# Mutations in a minibinder against a Streptomyces ATP-binding protein

The target was an ATP-binding protein from Streptomyces.

Target sequence: MAHGPRAPREARRIARGVLEEAWRVGGETVDAMLLVVSELVTNAVEHARPHLSLRLHREHADRRIWISLTDGGPAAREGAWTASCAADEHGRGMAVIAALSAAHGTSTHPDGRATHWACLRTPA

Starting binder: MRRRRGDIEIEIPLDALTDSENIRLLYYAILLSAAWGEDFSEEERREIIRRVFREFGREFERFLREA

Co-folded model of the target and the binder:
């Protein structure tokens, strides 16, 4: 594991800085967003090819924040990971993401990359 | 990076988290995002943008030389 469990932790730390300090998102809402960040990054670290890119997008007109992670697509021999993780552990993580977000989904790109995203509301 | 009027987007290349210089660049990205925050004055925003531009420019030029 080239980058092991450290990538999710560091991603959470940077995302907390953006959300909490730069964008002044409320504490409980930030915790929900960081859980989404952690789940997205952990999934990509465990099953996807590099490069991993996290995007945080704040809509001006609506009180919504989009969290997305783009990876290099599933590793060619990650069939076992997708079967075991997606069914059991990602089932709980996906349920948490669905409960916390207004919308979520996955998009694939022509070059084989994948983007996994969630949209969460911020309080007024 | 696509922009709608007033929207703000931050992109964090997670592969770069293992390099202290890239962490510094991400810190400057965070400061730049803060410049558009409602809790910051226009003067604070301008100062943050100027500092980020100065520091980001030097780091970006170094990155291009090494690529």
């Amino acid at each position: 594991m080239a980058h092991g469990p450290r990538a999710p932790r560091e991603a959470r730390r940077i995302a907390r800085g953006v959300l909490e300090e730069a964008w002044r998102v409320g504490g409980e809402t930030v915790d929900a967003m960081l859980l989404v960040v952690s789940e997205l990054v952990t999934n990509a670290v465990e099953h996807a090819r590099p490069h991993l890119s996290l995007r945080l997008h704040r809509e001006h007109a609506d009180r919504r924040i989009w969290i997305s992670l783009t990876d290099g697509g599933p590793a060619a021999r990650e069939g076992a990971w997708t079967a075991s993780c997606a069914a059991d552990e990602h089932g709980r993580g996906m349920a948490v993401i669905a409960a916390l977000s207004a919308a979520h989904g996955t998009s694939t790109h022509p070059d084989g990359r994948a983007t996994h995203w969630a949209c969460l509301r911020t309080p007024a | 990076m696509r922009r709608r009027r007033g929207d703000i987007e931050i992109e964090i290349p997670l592969d770069a988290l293992t390099d202290s210089e890239n962490i510094r660049l991400l810190y400057y990205a965070i400061l730049l995002s803060a410049a558009w925050g409602e809790d910051f004055s226009e003067e604070e925003r301008r100062e943050i943008i100027r500092r980020v531009f100065r520091e980001f420019g030097r780091e970006f030029e170094r990155f291009l030389r090494e690529a």

All structures and outcomes reported here were predicted by computation, and none was measured.

## The paired strand and its flanking loops

Step 1 introduced D7Y, S33V and A34H, and in silico the variant's affinity declined relative to the starting design, which remained the incumbent. Binder D7, in the loop before the strand, had hydrogen-bonded to target H57 and the backbone of H60. In the binder's first helix, S33 had no stable contact and A34 only grazed target A22. The variant could not be placed reliably, leaving the cause open.

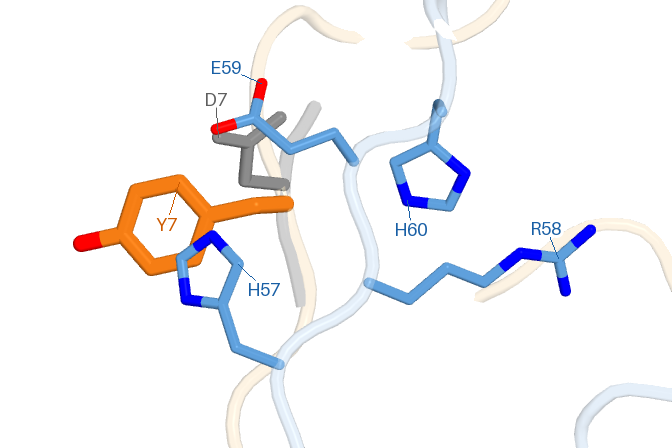
D7Y beside target H57, R58, E59 and H60, with the old side chain gray, the new one orange and target residues blue. Here and below, any dashes link polar atoms that lie close in one sampled model; the text counts only contacts that most of the models share.

Step 2 combined E11I, I12H and D15K, and the predicted effect on affinity was detrimental. On the binder's strand, E11 had formed a salt bridge with target R55, and I12 had rested against target I14 and L54. Loop residue D15 had hydrogen-bonded to target H51. No dependable binding geometry emerged, but losing a charge pair or placing polar histidine among aliphatic side chains may have contributed.

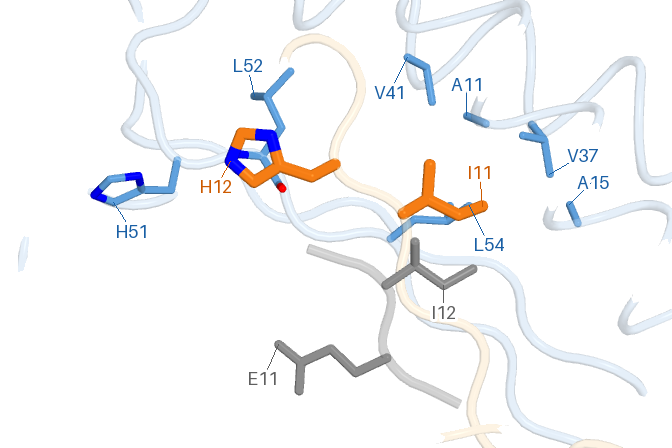
I12H and E11I, overlaid on the earlier pose, near target A11, V41, L52 and L54.

In step 3, the binder bearing E9L, I10L and L14F was predicted to underperform the incumbent. Strand residue E9 had engaged target R55 and H57, I10 had touched target W23, and loop residue L14 had sat among target A11, V41, L52 and L54. Phenylalanine may have been too bulky there, although the variant's placement was uncertain and no mutation was isolated.

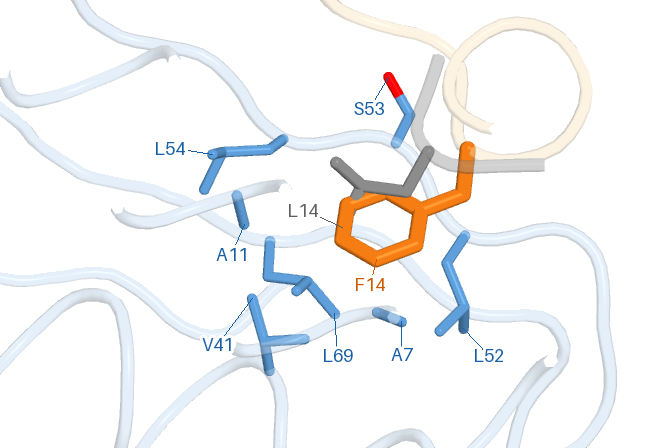
L14F among target A7, A11, V41, L52 and L54.

Once I8T, E9T and F56D were made in step 4, the modelled interaction was strengthened, and this variant became the incumbent. Binder T8 kept the contact with target W23 and the backbone pairing with R58, and added a backbone hydrogen bond to H57. T9 still hydrogen-bonded to target H57 and lay against R55, giving up the salt bridge. Loop position 56 had no lasting contact before or after. Threonine favors extended backbones and may have suited the strand pairing, but the gain belonged to the three mutations together.

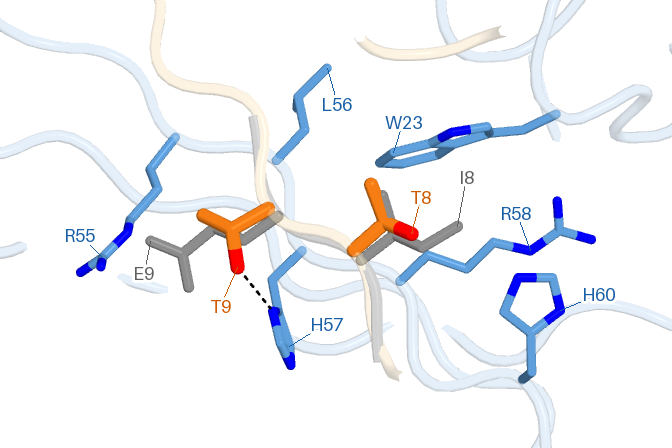
I8T and E9T with target W23, R55, H57 and R58.

Step 5 tested I10A alone, and computed affinity fell far below the incumbent's. Binder I10 had contacted target V18 and W23 while its backbone paired with L56, and the alanine variant had no reliable placement. Because alanine can form the same backbone hydrogen bonds, the loss suggested that this position also needed a larger hydrophobic, strand-favoring side chain.

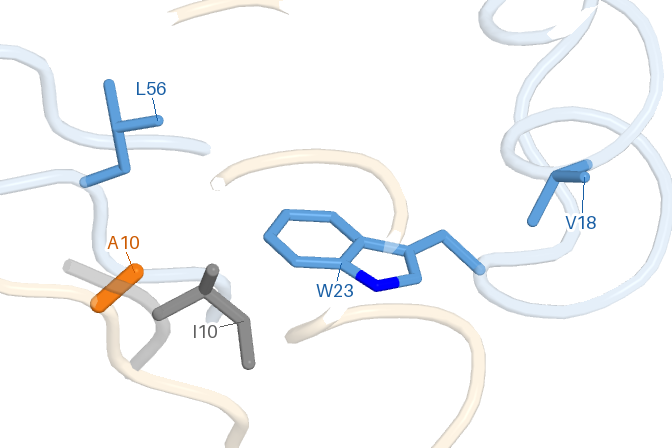
I10A with target V18, W23 and L56.

For E11D, in step 6, no effect on affinity was expected, and the incumbent was retained. Binder E11 had touched and hydrogen-bonded to target S53, whereas D11 formed a salt bridge with target R55. One polar interaction apparently compensated for the other.

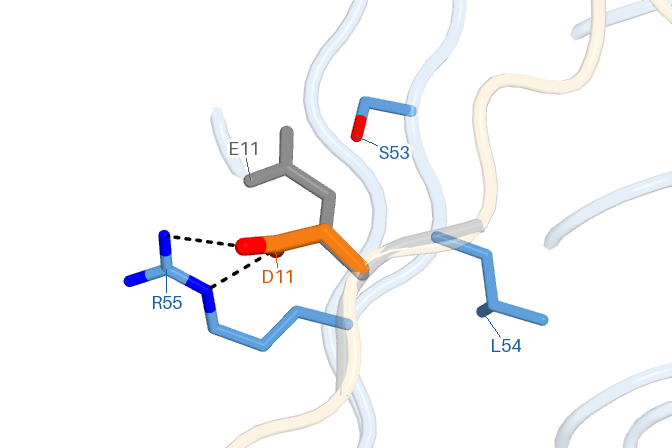
E11D with target S53, L54 and R55.

The binder bearing L17M, A34Q and F40L, in step 7, was predicted to underperform the incumbent by a wide margin. Loop residue L17 had lain against target E10 and A11, helix residue A34 against target V18 and W23, and loop residue F40 against target A22 and R24. Glutamine may have been too large and polar for alanine's site, but without a trustworthy structure the three changes could not be assessed separately.

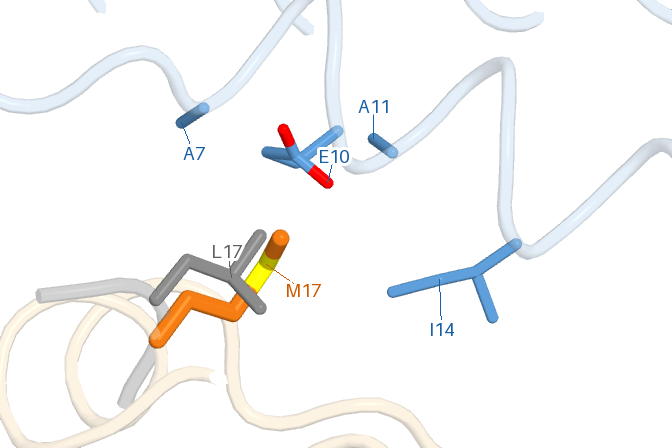
L17M with target A7, E10, A11 and I14.

Once T8V, L14T and D15T were made in step 8, the predicted interaction was severely undermined. Valine removed the hydroxyl of strand residue T8, beside target W23. In the loop after the strand, L14 had contacted target V41, L52 and L54, and D15 had hydrogen-bonded to target H51 and the L52 backbone. The new complex was poorly defined, though a small, polar threonine would plausibly cover leucine's hydrophobic patch less well.

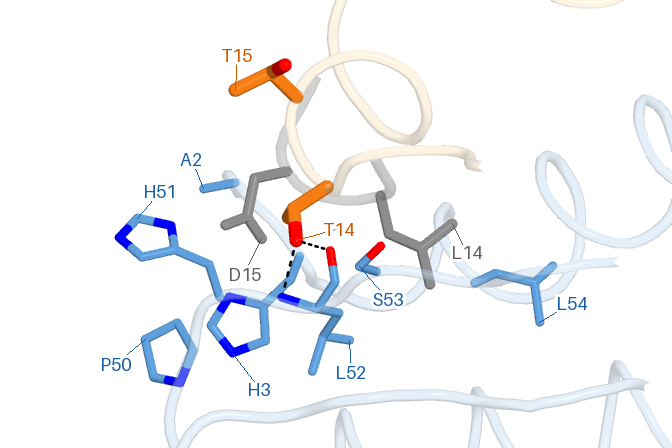
L14T and D15T near target H51, L52, S53 and L54.

Step 9 made G6R, and in silico affinity improved over the incumbent, so the mutation was kept. Binder G6, in the loop before the strand, had only brushed target H60, whereas the arginine made a backbone hydrogen bond to it. Binder D7 regained its bond to the H60 backbone and lost both its contact with target H57 and its close approach to negatively charged E59. Binder D39 gained a salt bridge with target R24. The benefit may therefore have come from repositioned loops, since the arginine itself formed no salt bridge.

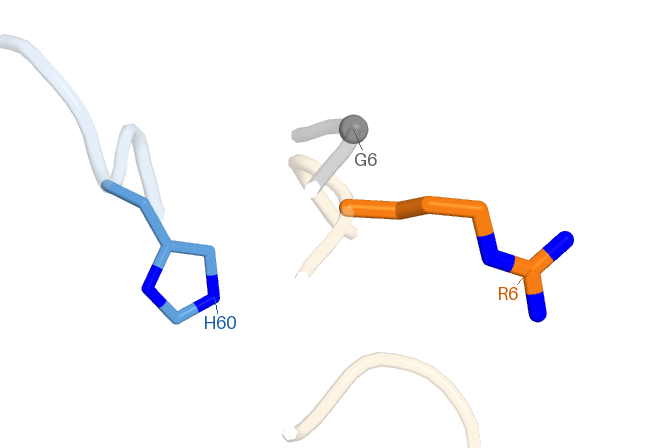
G6R beside target H60.

## The helical face and the adjoining strand

Step 10 combined I10V, D15E and R24E, with a beneficial predicted effect on affinity, and all three were carried forward. Binder V10 kept its backbone pairing and its contact with target V18, but now lay against L56 in place of W23. E15 touched target A2 and H51 without the earlier hydrogen bond.

In the first helix, binder R24 had lacked a stable partner, while E24 formed a salt bridge with target R13 despite sitting near target E10. Binder L14 moved from target V41 toward A7, which binder L17 also reached. The charge reversal was a plausible contributor, but it was not tested alone.

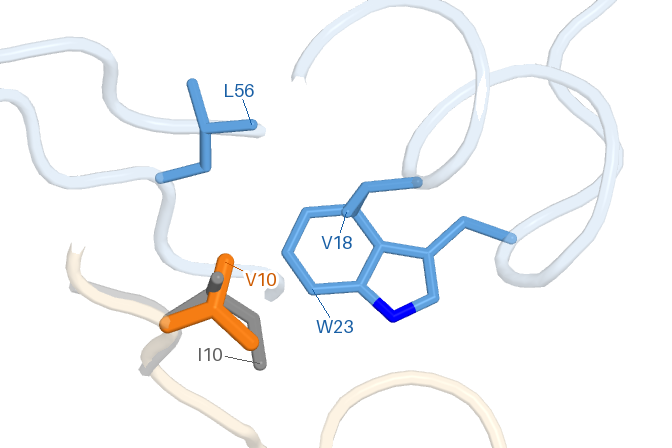
I10V with target V18, W23 and L56.

In step 11, the binder bearing T18F fell far short of the incumbent in the prediction. Loop residue T18 had made no consistent contact, and F18 settled on target A7. Binder L14 and L17 both lost A7, and binder S20 lost its hydrogen bond to target R6. The ring appeared to gain its contact by displacing its neighbors.

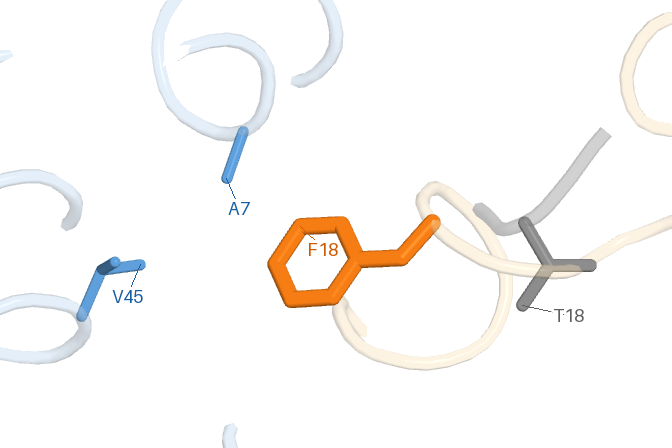
T18F with target A7 and V45.

Once I23R was made in step 12, the modelled interaction was greatly weakened. Binder I23, in the first helix, had rested against target E10. The arginine formed no salt bridge with that glutamate and instead lay near target R6. Repulsion between positive charges, together with lost packing, probably accounted for the decline.

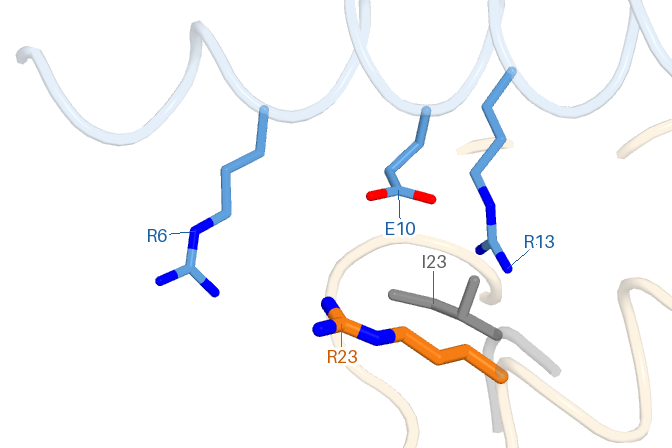
I23R with target R6, E10 and R13.

Step 13 introduced D7E, T8A and D19E, and in silico affinity declined sharply relative to the incumbent. Binder E7 hydrogen-bonded to target H57, but lost the bond to the H60 backbone and approached the like charge of E59. A8 retained the contacts of T8, although alanine is a poorer strand former. Loop residue 19 lost a marginal contact with target R6. Each change could have contributed.

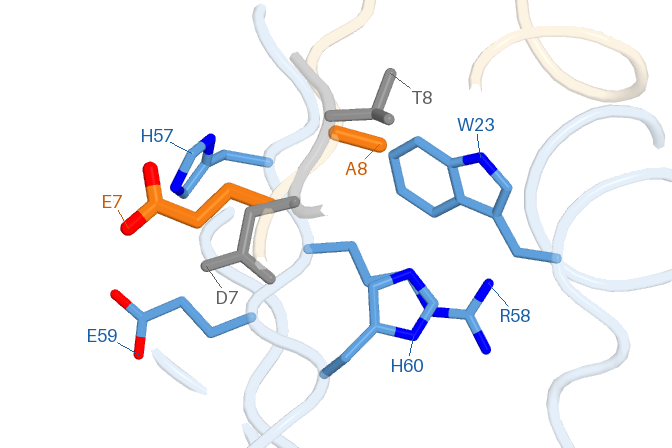
T8A and D7E with target W23, H57, R58, E59 and H60.

In step 14, the computed effect of V10A, S20E and L31I on affinity was strongly detrimental. Binder A10 still touched target V18 and paired with the L56 backbone, but no longer packed against L56. In the first helix, E20 lost serine's hydrogen bond to target R6, while I31 sat more firmly against target G17 and V18. The result agreed with the earlier penalty for alanine at position 10, without isolating it.

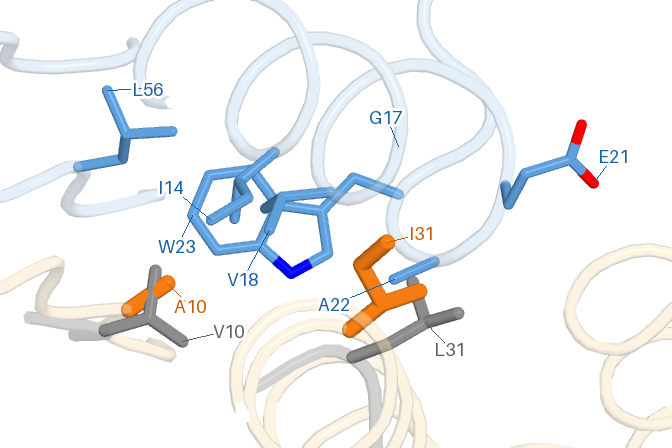
V10A and L31I with target G17, V18, W23 and L56.

## Polar contacts around the rim

The binder bearing R51Y, in step 15, was predicted to perform far below the incumbent. R51, in the binder's second helix, had formed a salt bridge with target E21, and tyrosine found no stable partner. Binder L14 and L17 also lost target A7. The charge pair may have helped hold the helices in position against the target.

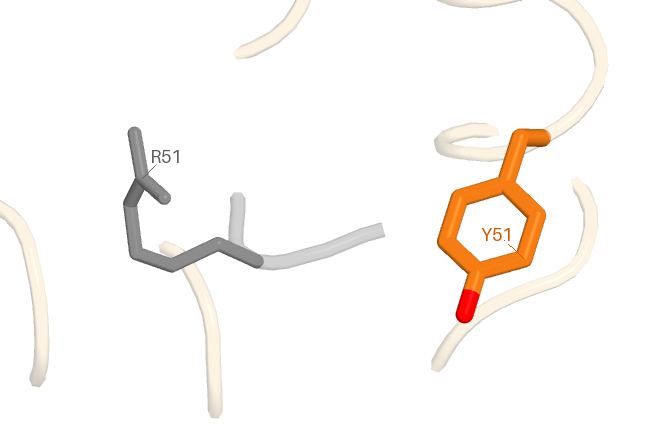
R51Y, with the old binder overlaid on the new pose and no target residue near enough to draw.

Once D19E was made alone in step 16, the predicted interaction was substantially undermined. Binder D19 had only skimmed target R6, and E19 had no persistent contact, so direct contacts did not explain so large a loss. Nearby, binder S20 lost its bond to target R6, and binder L14 and L17 left target A7. Aspartate may have shaped the turn into the first helix, and its replacement might also have sufficed for the decline in step 13.

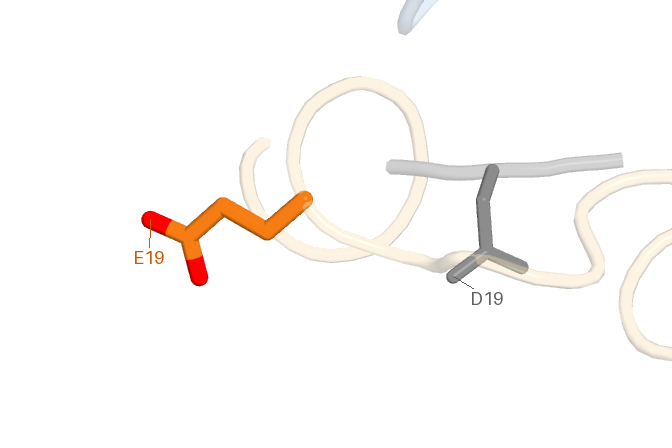
D19E, with the old binder superposed on the new pose and no target residue within drawing range.

Step 17 combined S20L, E38A and F40H, and the expected effect on affinity was highly detrimental. Binder S20 had hydrogen-bonded to target R6. In the loop after the first helix, E38 had formed a salt bridge with target R58 and a hydrogen bond to H60, while F40 had covered target A22 and R24. The variant could not be positioned with confidence, but neither a leucine nor an alanine side chain could have supplied those polar bonds.

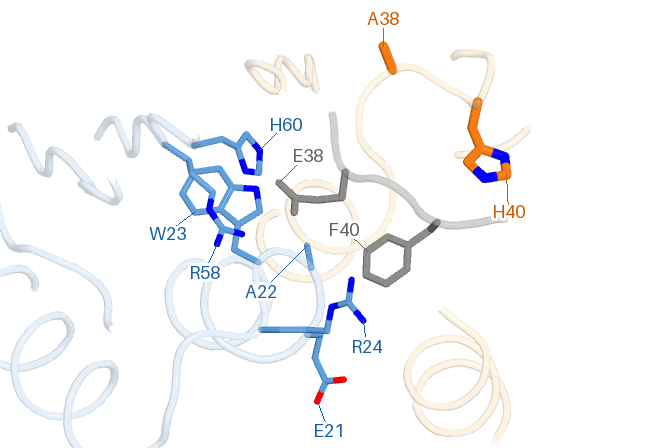
E38A and F40H, overlaid on the earlier pose, with target A22, W23, R24, R58 and H60.

In step 18, the binder bearing E11D, E15D and S20K underperformed the incumbent in the prediction. Binder D11 kept the salt bridge with target R55 but lost S53. D15 gave up target A2 while hydrogen-bonding to H51 and the L52 backbone. K20 lost the bond to target R6 and brought a positive charge to its vicinity. E11D had been neutral in an earlier background, which tentatively pointed to the other two mutations.

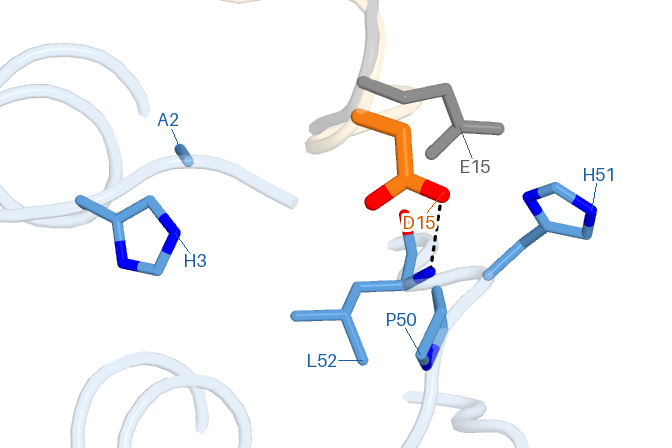
E15D with target A2, H51 and L52.

Once E15Q, Y27L and E38I were made in step 19, the modelled interaction was much weaker than the incumbent's. Binder Q15 kept target H51 but lost A2. In the first helix, L27 still touched target R13 and I14 but no longer reached G17. I38 lay against target A22 and W23, without glutamate's bonds to R58 and H60. The new hydrophobic contact apparently failed to offset these combined losses.

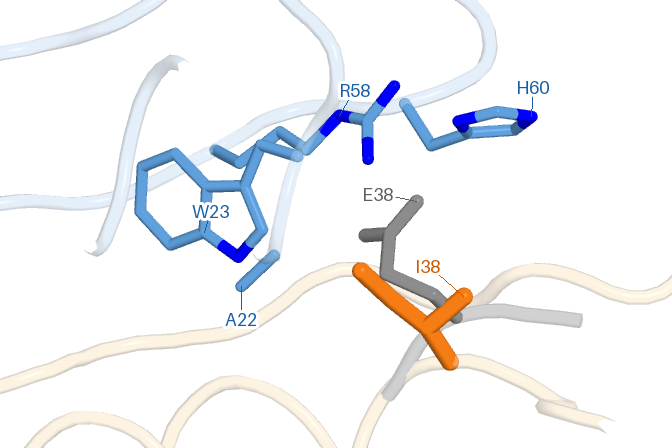
E38I with target A22, W23, R58 and H60.

## The interface as a whole

The best design was the incumbent from step 10, carrying G6R, I8T, E9T, I10V, D15E, R24E and F56D. Its predicted binding was far better than that of the starting design, and its interface was modelled with confidence.

Final binder: MRRRRRDTTVEIPLEALTDSENIELLYYAILLSAAWGEDFSEEERREIIRRVFREDGREFERFLREA

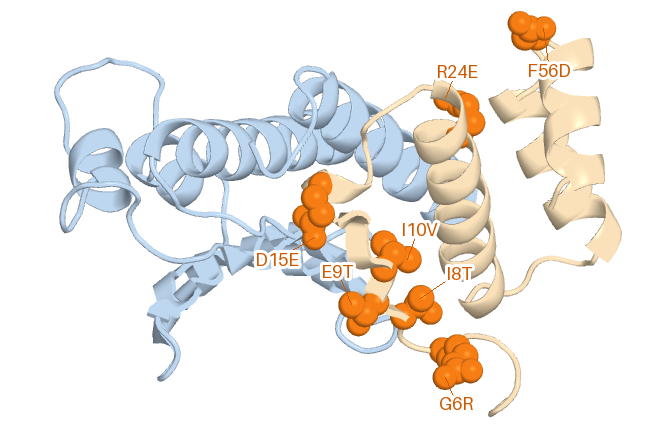
The final complex, with the target pale blue, the binder pale orange and side chains that differ from the start shown as orange spheres.

The predictions favored a binder whose positions 8, 10, 12 and 14 paired with the backbone of target R58, L56, L54 and L52. The preferred side chains were threonine at 8 and 9, valine or isoleucine at 10, and an acid at 11 near target R55. Aliphatic I12, L14 and L17, with aromatic Y27 and small A34, covered the target's helical face, although these were only varied in combinations.

Around that core, the predictions favored complementary charges: binder R51 opposite target E21 and, on evidence from combined mutations, binder E38 opposite target R58 and binder E24 opposite target R13. They also favored arginine at 6 and aspartate at 7 beside target H60, glutamate at 15 beside target H51, and aspartate at 19 and serine at 20 near target R6.

The changes most clearly disfavored were alanine at 10, a bulky ring at 18, arginine at 23, a longer acid at 19 and tyrosine in place of the charge at 51. The results at 18 and 19 suggested that even loop residues with little direct contact should be changed cautiously, because their neighbors' contacts can depend on them.